Mutating an antibody Fv against ribosomal protein bS20

The target is the bacterial small ribosomal subunit protein bS20.

Target sequence: MARHKSTEKRDRQSQKKRLSNRSVKSKIRTLTKHVIEALEKGDTETARKALAGAVPAIDKAGGKGIFHKKTASRKVSRLVRKVTAVKT

Starting Fv, with VH and VL each numbered sequentially: VH: EVKLVESGGGLVQPGGSLRLACATSGFTFSDYYMSWVRQPPGKALEWLGFIRSKDDGETTEYSASVKGRFTISRDNSQSSLYLQMNTLRAEDSATYYCARGLGHGGYFLDYWGQGTLVTVSA VL: DIVMTQSPSSLAVSAGEKVTMNCKSSQSLLENKEKELRLAWYQQKPGQSPKLLIYWAIVRASGVPDRFTGSGSGTDFALTISSVQAEDLAVYYCKQSGDKHTFGGGTKLEIK

All the structures and outcomes here are computed predictions, and none has been measured in an experiment.

The first variant is VH G103Y/VL K33E, in CDR-H3 and CDR-L1, where neither original residue keeps a steady contact with the target. The pair is predicted to be helpful and is carried forward. The tyrosine lies against target D59, K60 and G63, the glutamate forms a salt bridge with target K70, and VH H104 gains contact with target S73. Filling empty space and turning a positive charge negative beside a lysine both make chemical sense, but their effects cannot be separated here.

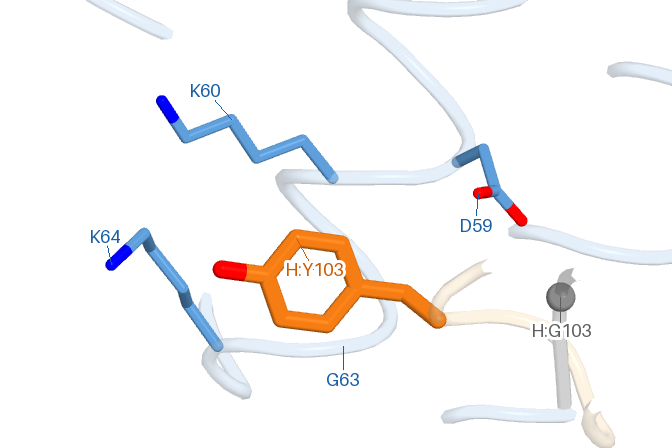
VH G103Y beside target D59, K60, G63 and K64, with the old residue in gray, the new one in orange and target residues in blue. Only one of the repeated predictions is pictured each time, with dashes for its possible hydrogen bonds; the discussion ignores those that don't recur across predictions.

Next comes VH D55S/Y107R, in CDR-H2 and CDR-H3. VH D55 pairs with target K69 in the starting design, but in the best design so far neither residue has a steady partner. This variant is superior by the score, so both mutations stay. The new side chains make no lasting contact either. Instead, VL E33 adds a salt bridge to target R74, VL K35 leans on target R81, and VL W56 meets target S77. Any benefit seems indirect, perhaps through loop shape or the way the Fv sits.

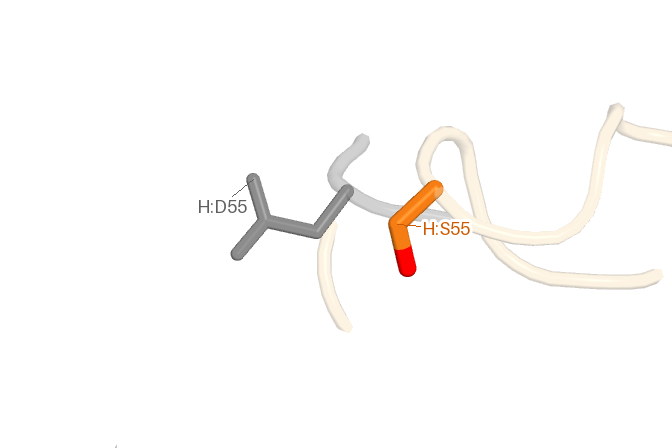
VH D55S, with no target residue near enough to be drawn.

VH D56P/VL Y55K replaces a CDR-H2 aspartate that pairs with target K69 and a framework tyrosine that rests on target V55. It is predicted to be very harmful and is dropped. The Fv can no longer be placed reliably on the target, so there are no new contacts to read. Losing the salt bridge, constraining the loop with proline and putting a charge against a valine are all possible causes.

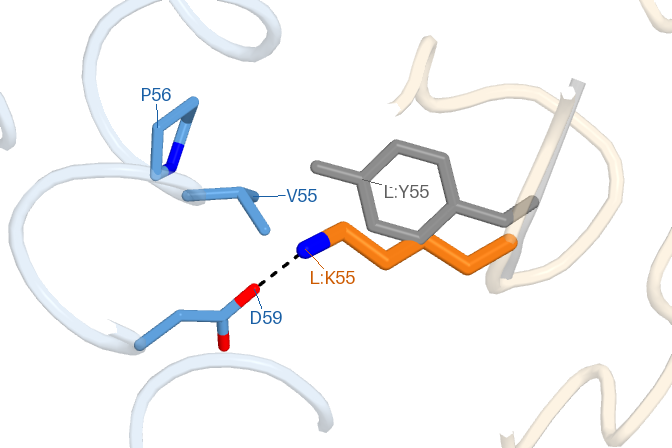
VL Y55K with target V55, P56 and D59.

In VH Y103P/VL R60E, the outgoing tyrosine covers target D59 and G63, and the CDR-L2 arginine forms a salt bridge with target E45. The result is inferior by the score and is not kept. Proline retains only the D59 contact, while the glutamate just grazes target A52. The VL E33 salt bridges also go, as does the backbone hydrogen bond from VL G70 to target R48. Repulsion from target E45 is a plausible reason, though the proline may contribute.

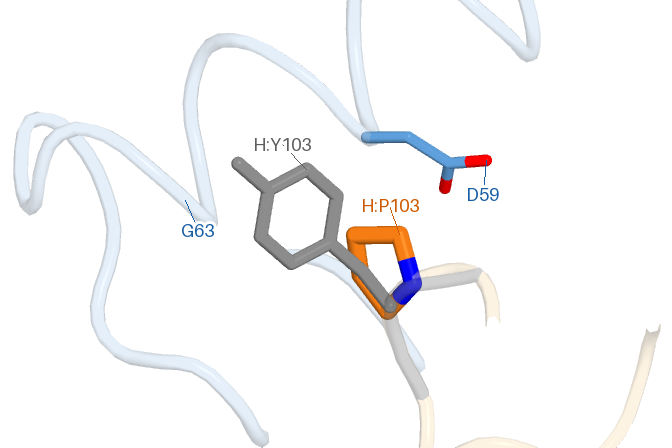
VH Y103P with target D59 and G63.

VL L37G/I58L changes a CDR-L1 leucine that brushes target V80 and T84, and a CDR-L2 isoleucine seated on target L51, V80 and V83. The combination is predicted to be harmful and is set aside. VL L58 keeps the hydrophobic partners and adds T84, but VL G37 has none. CDR-L1 gains a salt bridge from VL E36 to target R81 while losing other contacts with target K70, S77 and R81. The glycine may loosen that loop, or leucine may fit the hydrophobic patch less well.

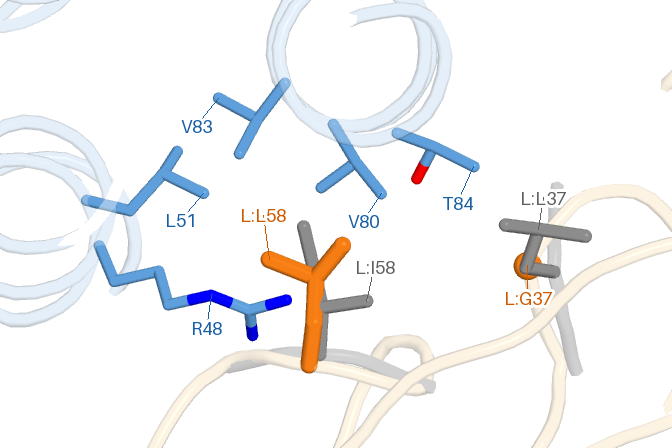
VL L37G/I58L with target R48, L51, V80, V83 and T84.

VL E33D/E34S shortens neighboring CDR-L1 side chains. VL E33 bridges to target K70 and R74, while VL E34 lies against R74 and makes backbone hydrogen bonds with target S77 and R81. By the score this is far inferior, and both glutamates remain. The aspartate reaches only K70, and the serine keeps only the S77 bond. Both positions lose R74, which suggests that reach matters here as well as charge.

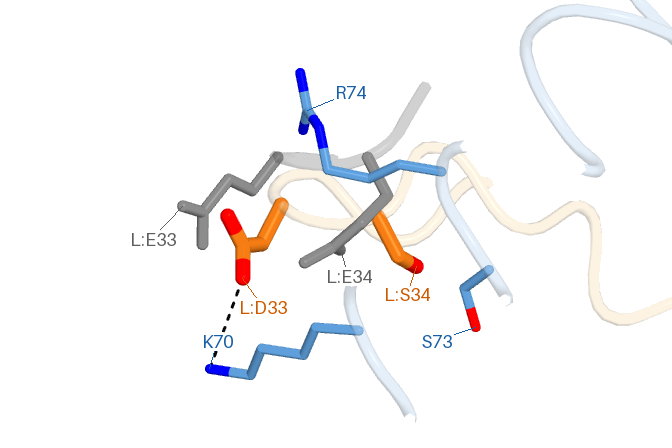
VL E33D/E34S with target K70, S73 and R74.

VH Y103R acts alone on the tyrosine that covers target D59 and G63. It is predicted to be harmless, but brings no gain and is not adopted. The arginine touches only G63, forming no salt bridge with D59, and VL E33 loses its bridge to target R74. Apparently neither the aromatic ring nor that particular bridge is essential.

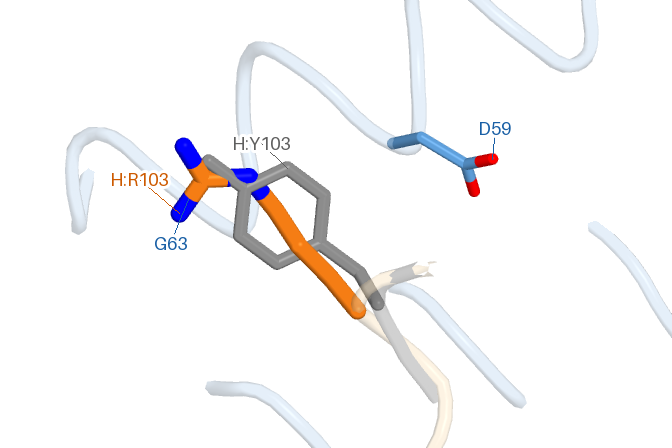
VH Y103R with target D59 and G63.

VL E34R/E36N replaces the glutamate that contacts target R74, S77 and R81, along with the one that hydrogen bonds to target S73. This variant comes out inferior by the score and is discarded. The arginine finds no steady partner, and the asparagine only skims S77 and R81. VL L37 settles onto target V80, but contacts from VL E33, K35 and T69 are lost. A likely explanation is that a more positive loop suits this arginine-bearing helix poorly.

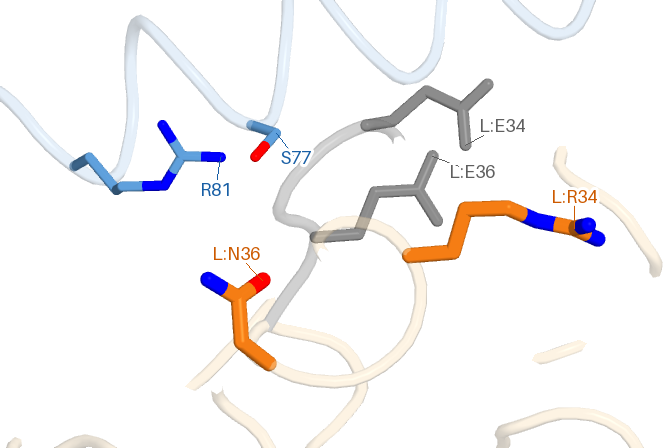
VL E34R/E36N with target S77 and R81, the old binder superimposed on the new pose.

With VL I58D/R60N, the residues replaced are the isoleucine on target L51, V80 and V83 and the arginine paired with target E45. The change is predicted to be severely harmful and goes no further. No dependable bound arrangement emerges. Burying a carboxylate among hydrophobic side chains is usually costly, and losing the salt bridge may compound it.

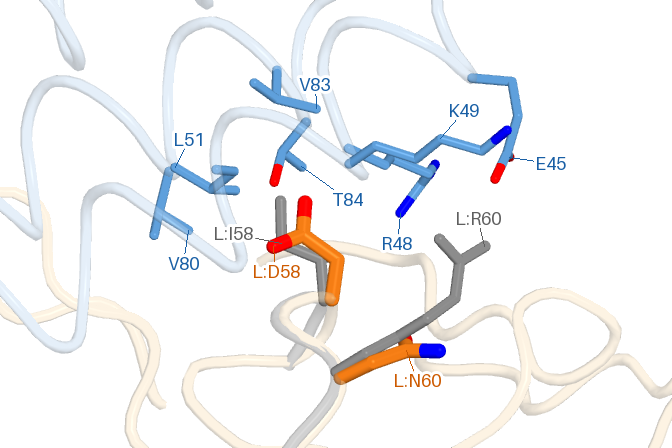
VL I58D/R60N superimposed on the earlier design's pose, with target E45, R48, K49, L51, V80, V83 and T84.

VL I58W changes just that isoleucine, with its contacts to target L51, V80 and V83. The variant is far inferior by the score, so isoleucine stays. Tryptophan loses those partners and lies against target R48 and T84 instead, while VL T69 loses R48 and VL E33 loses target R74. As a single mutation, it shows that hydrophobicity alone is not enough here. The ring is probably too large to sit where isoleucine does.

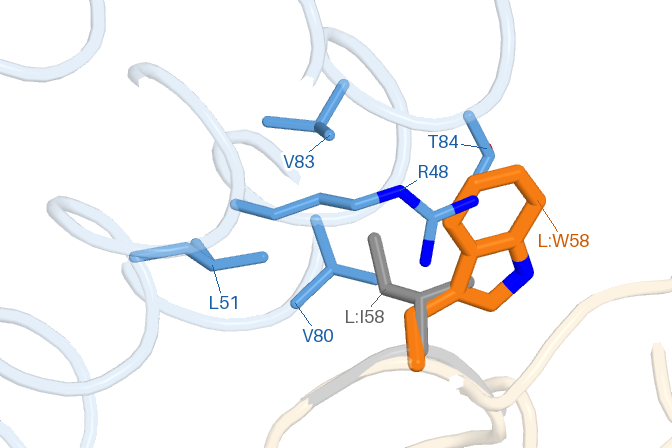
VL I58W with target R48, L51, V80, V83 and T84.

VL E36L/Y55W swaps out the glutamate bonded to target S73 and the tyrosine on target V55. Together they are predicted to be very harmful, and neither is kept. The leucine finds target S77 and V80, but the tryptophan makes no steady contact. VL W56 also comes off target S77, and VL T69 off target R48. The bigger ring may disturb how CDR-L2 sits, although the leucine could share the blame.

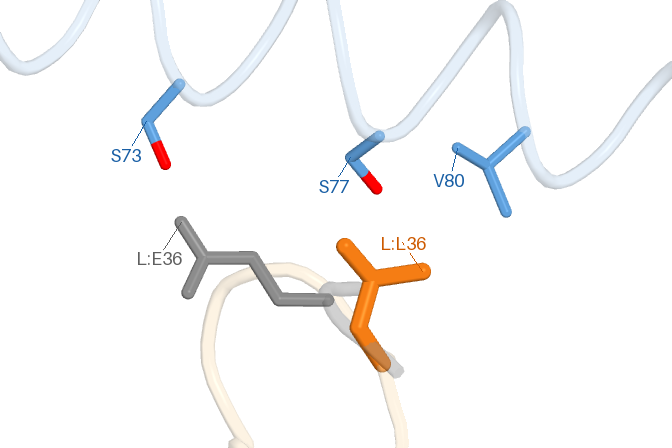
VL E36L with target S73, S77 and V80.

VH H104L alters a CDR-H3 histidine that hydrogen bonds to target D59 and rests against D59, A72 and S73. The mutation is predicted to be helpful and becomes part of the best design so far. Leucine makes a backbone hydrogen bond with D59 and nestles among target D59, G62, K69 and A72. VH Y103 gains its own backbone bond to D59 and contact with target K64, which also forms a salt bridge with VH D31. Leucine seems to fit this spot better, letting the neighboring VH residues settle closer.

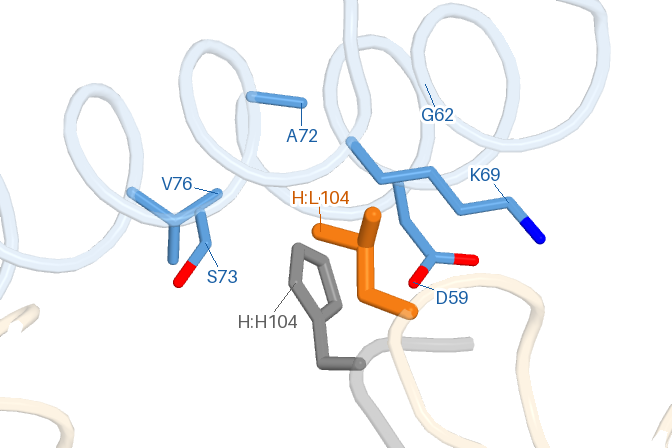
VH H104L with target D59, G62, K69, A72, S73 and V76.

VL I58L/R60Y again replaces the isoleucine on target L51, V80 and V83 and the arginine paired with target E45. It proves far inferior by the score and is dropped. Leucine now touches only target V80 and T84, and the tyrosine lies against target R48 and hydrogen bonds to it. VL W56 loses V80, and VL G70 loses its bond to R48. The new tyrosine contact apparently cannot make up for the missing salt bridge and thinner hydrophobic packing.

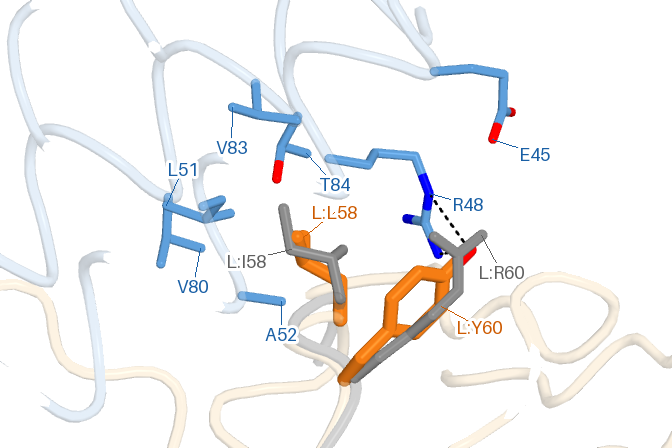
VL I58L/R60Y with target E45, R48, L51, A52, V80, V83 and T84.

In VH Y103L/VL L30G, the tyrosine by now contacts target D59, K60, G63 and K64, while the CDR-L1 leucine has no steady partner. The pair is predicted to be harmless, without improving on the best design so far, which stands. VH L103 keeps the backbone bond to D59 and every partner except K64. CDR-L1 trades contacts, with VL E33 gaining target R81 and VL E36 losing target S73, among other shifts. This supports the idea that VH 103 tolerates several sizeable side chains.

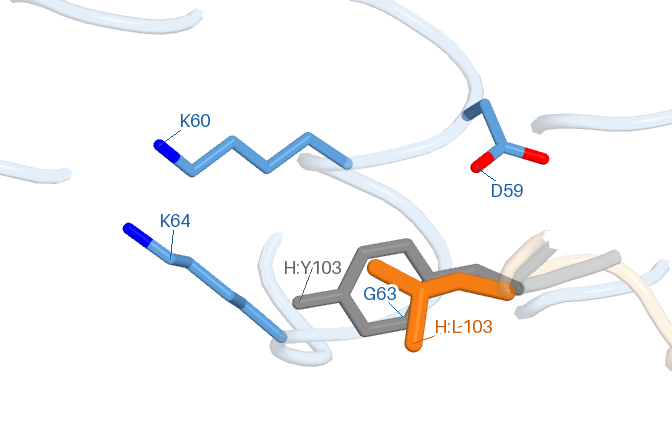
VH Y103L with target D59, K60, G63 and K64.

VH S55G/VL Y55F changes a serine that only grazes target K69 and the tyrosine on target V55. The variant is about level by the score and is not carried forward. Glycine makes no lasting contact, while phenylalanine covers target V55 and P56. The tyrosine hydroxyl therefore looks dispensable against this nonpolar surface.

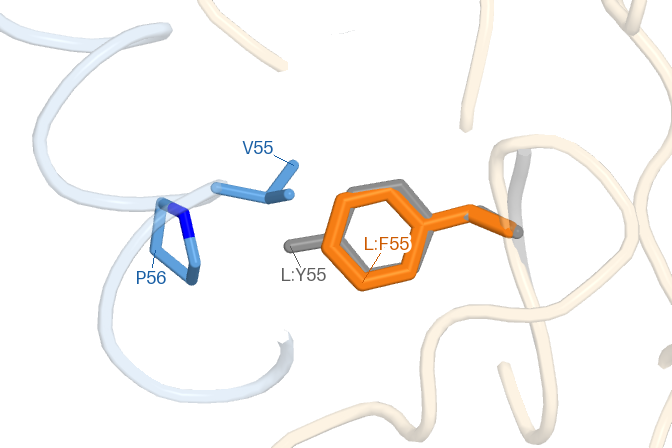
VL Y55F with target V55 and P56.

VH D56Y/VL L37D replaces the aspartate paired with target K69 and the leucine that brushes target V80. These mutations are predicted to be strongly harmful and are rejected. The tyrosine still touches K69 but cannot form a salt bridge, and the new aspartate has no steady partner. The cost could come from the lost charge pair, from placing an acid near V80, or from both.

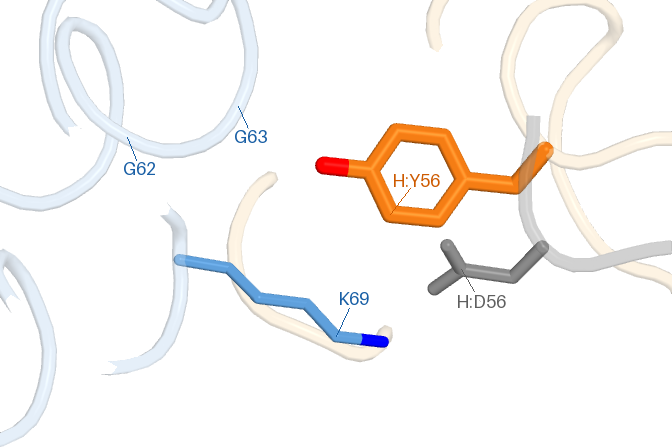
VH D56Y with target G62, G63 and K69.

VL K35S/E36K alters a lysine that leans on target R81 and makes a backbone hydrogen bond with target S77, plus the glutamate bonded to target S73. The score puts it roughly even with the best design so far, which is retained. Neither new residue holds a contact, and VL E34 loses its bond to S77 while VL W56 loses target V80. However, VL L37 now covers V80 and VL R38 takes over the bond to S73, so neighbors may be compensating.

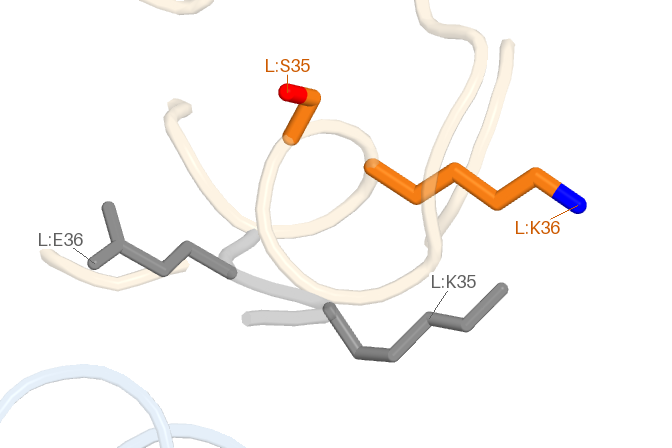
VL K35S/E36K, with the old binder superimposed on the new pose and no target residue near enough to be drawn.

VH L104F/VL Y55I changes the leucine lying among target D59, G62, K69 and A72 and the tyrosine on target V55. The outcome is far inferior by the score, and neither mutation is taken up. Phenylalanine trades G62 for target S73 and loses the backbone bond to D59, while isoleucine scarcely reaches V55. The VH D31 salt bridge and VH Y103 packing at target K64 go, as does the VL W56 contact with target S77. Too much bulk at VH 104 and too little reach at VL 55 are both plausible.

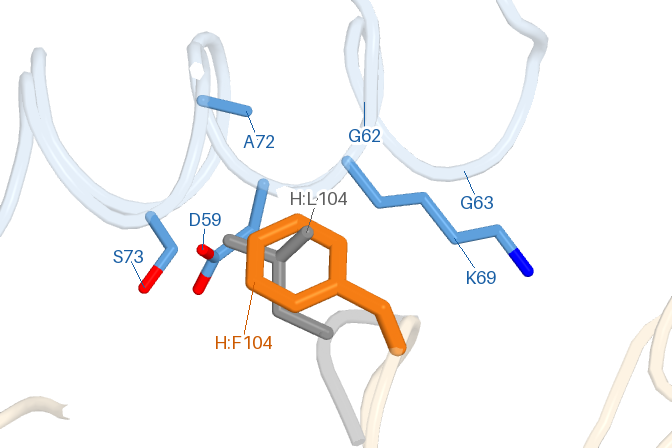
VH L104F with target D59, G62, G63, K69, A72 and S73.

The best design overall carries VH D55S/G103Y/H104L/Y107R and VL K33E. It is far superior to the starting design by the score, and its interface is predicted with confidence.

Final sequence: VH: EVKLVESGGGLVQPGGSLRLACATSGFTFSDYYMSWVRQPPGKALEWLGFIRSKSDGETTEYSASVKGRFTISRDNSQSSLYLQMNTLRAEDSATYYCARGLYLGGRFLDYWGQGTLVTVSA VL: DIVMTQSPSSLAVSAGEKVTMNCKSSQSLLENEEKELRLAWYQQKPGQSPKLLIYWAIVRASGVPDRFTGSGSGTDFALTISSVQAEDLAVYYCKQSGDKHTFGGGTKLEIK

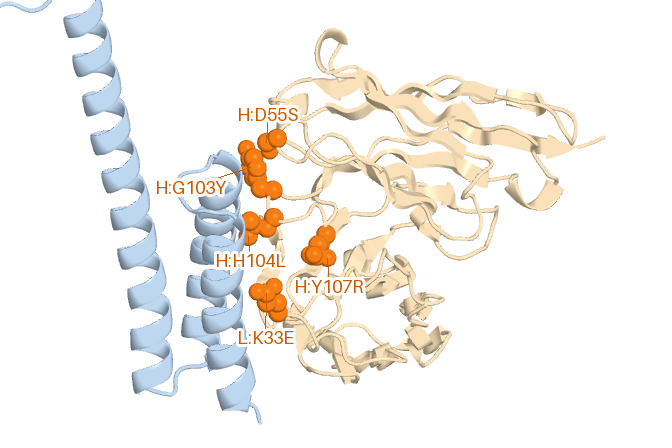
The whole final complex, with the target in pale blue, the binder in pale orange and side chains that differ from the start as orange spheres.

For this target, the predictions favor closely fitted hydrophobic contacts surrounded by complementary charges. VL I58, W56 and V59 cover the patch formed by target L51, V55, V76, V80 and V83, and no variant that replaces the isoleucine matches it. VL 55 does best with tyrosine or phenylalanine. In CDR-H3, leucine is favored over histidine at VH 104, while VH 103 accepts tyrosine, leucine or arginine.

Around that core, the favored design places acidic VH D31, VH D56, VL E33 and VL E34 near target K64, K69, K70 and R74, respectively, and keeps VL R60 opposite target E45. VH 55 and VL 30, 35 and 36 appear to leave some room for change.

The clearest thing to avoid is tryptophan at VL 58. The other warnings come from paired mutations and are less certain: the predictions disfavor charges at VL 55 or 58, losing the salt bridge at VH D56 or VL R60, shortening the VL E33/E34 pair or making VL 34 positive, proline at VH 103, phenylalanine at VH 104, and glycine or aspartate in place of VL L37.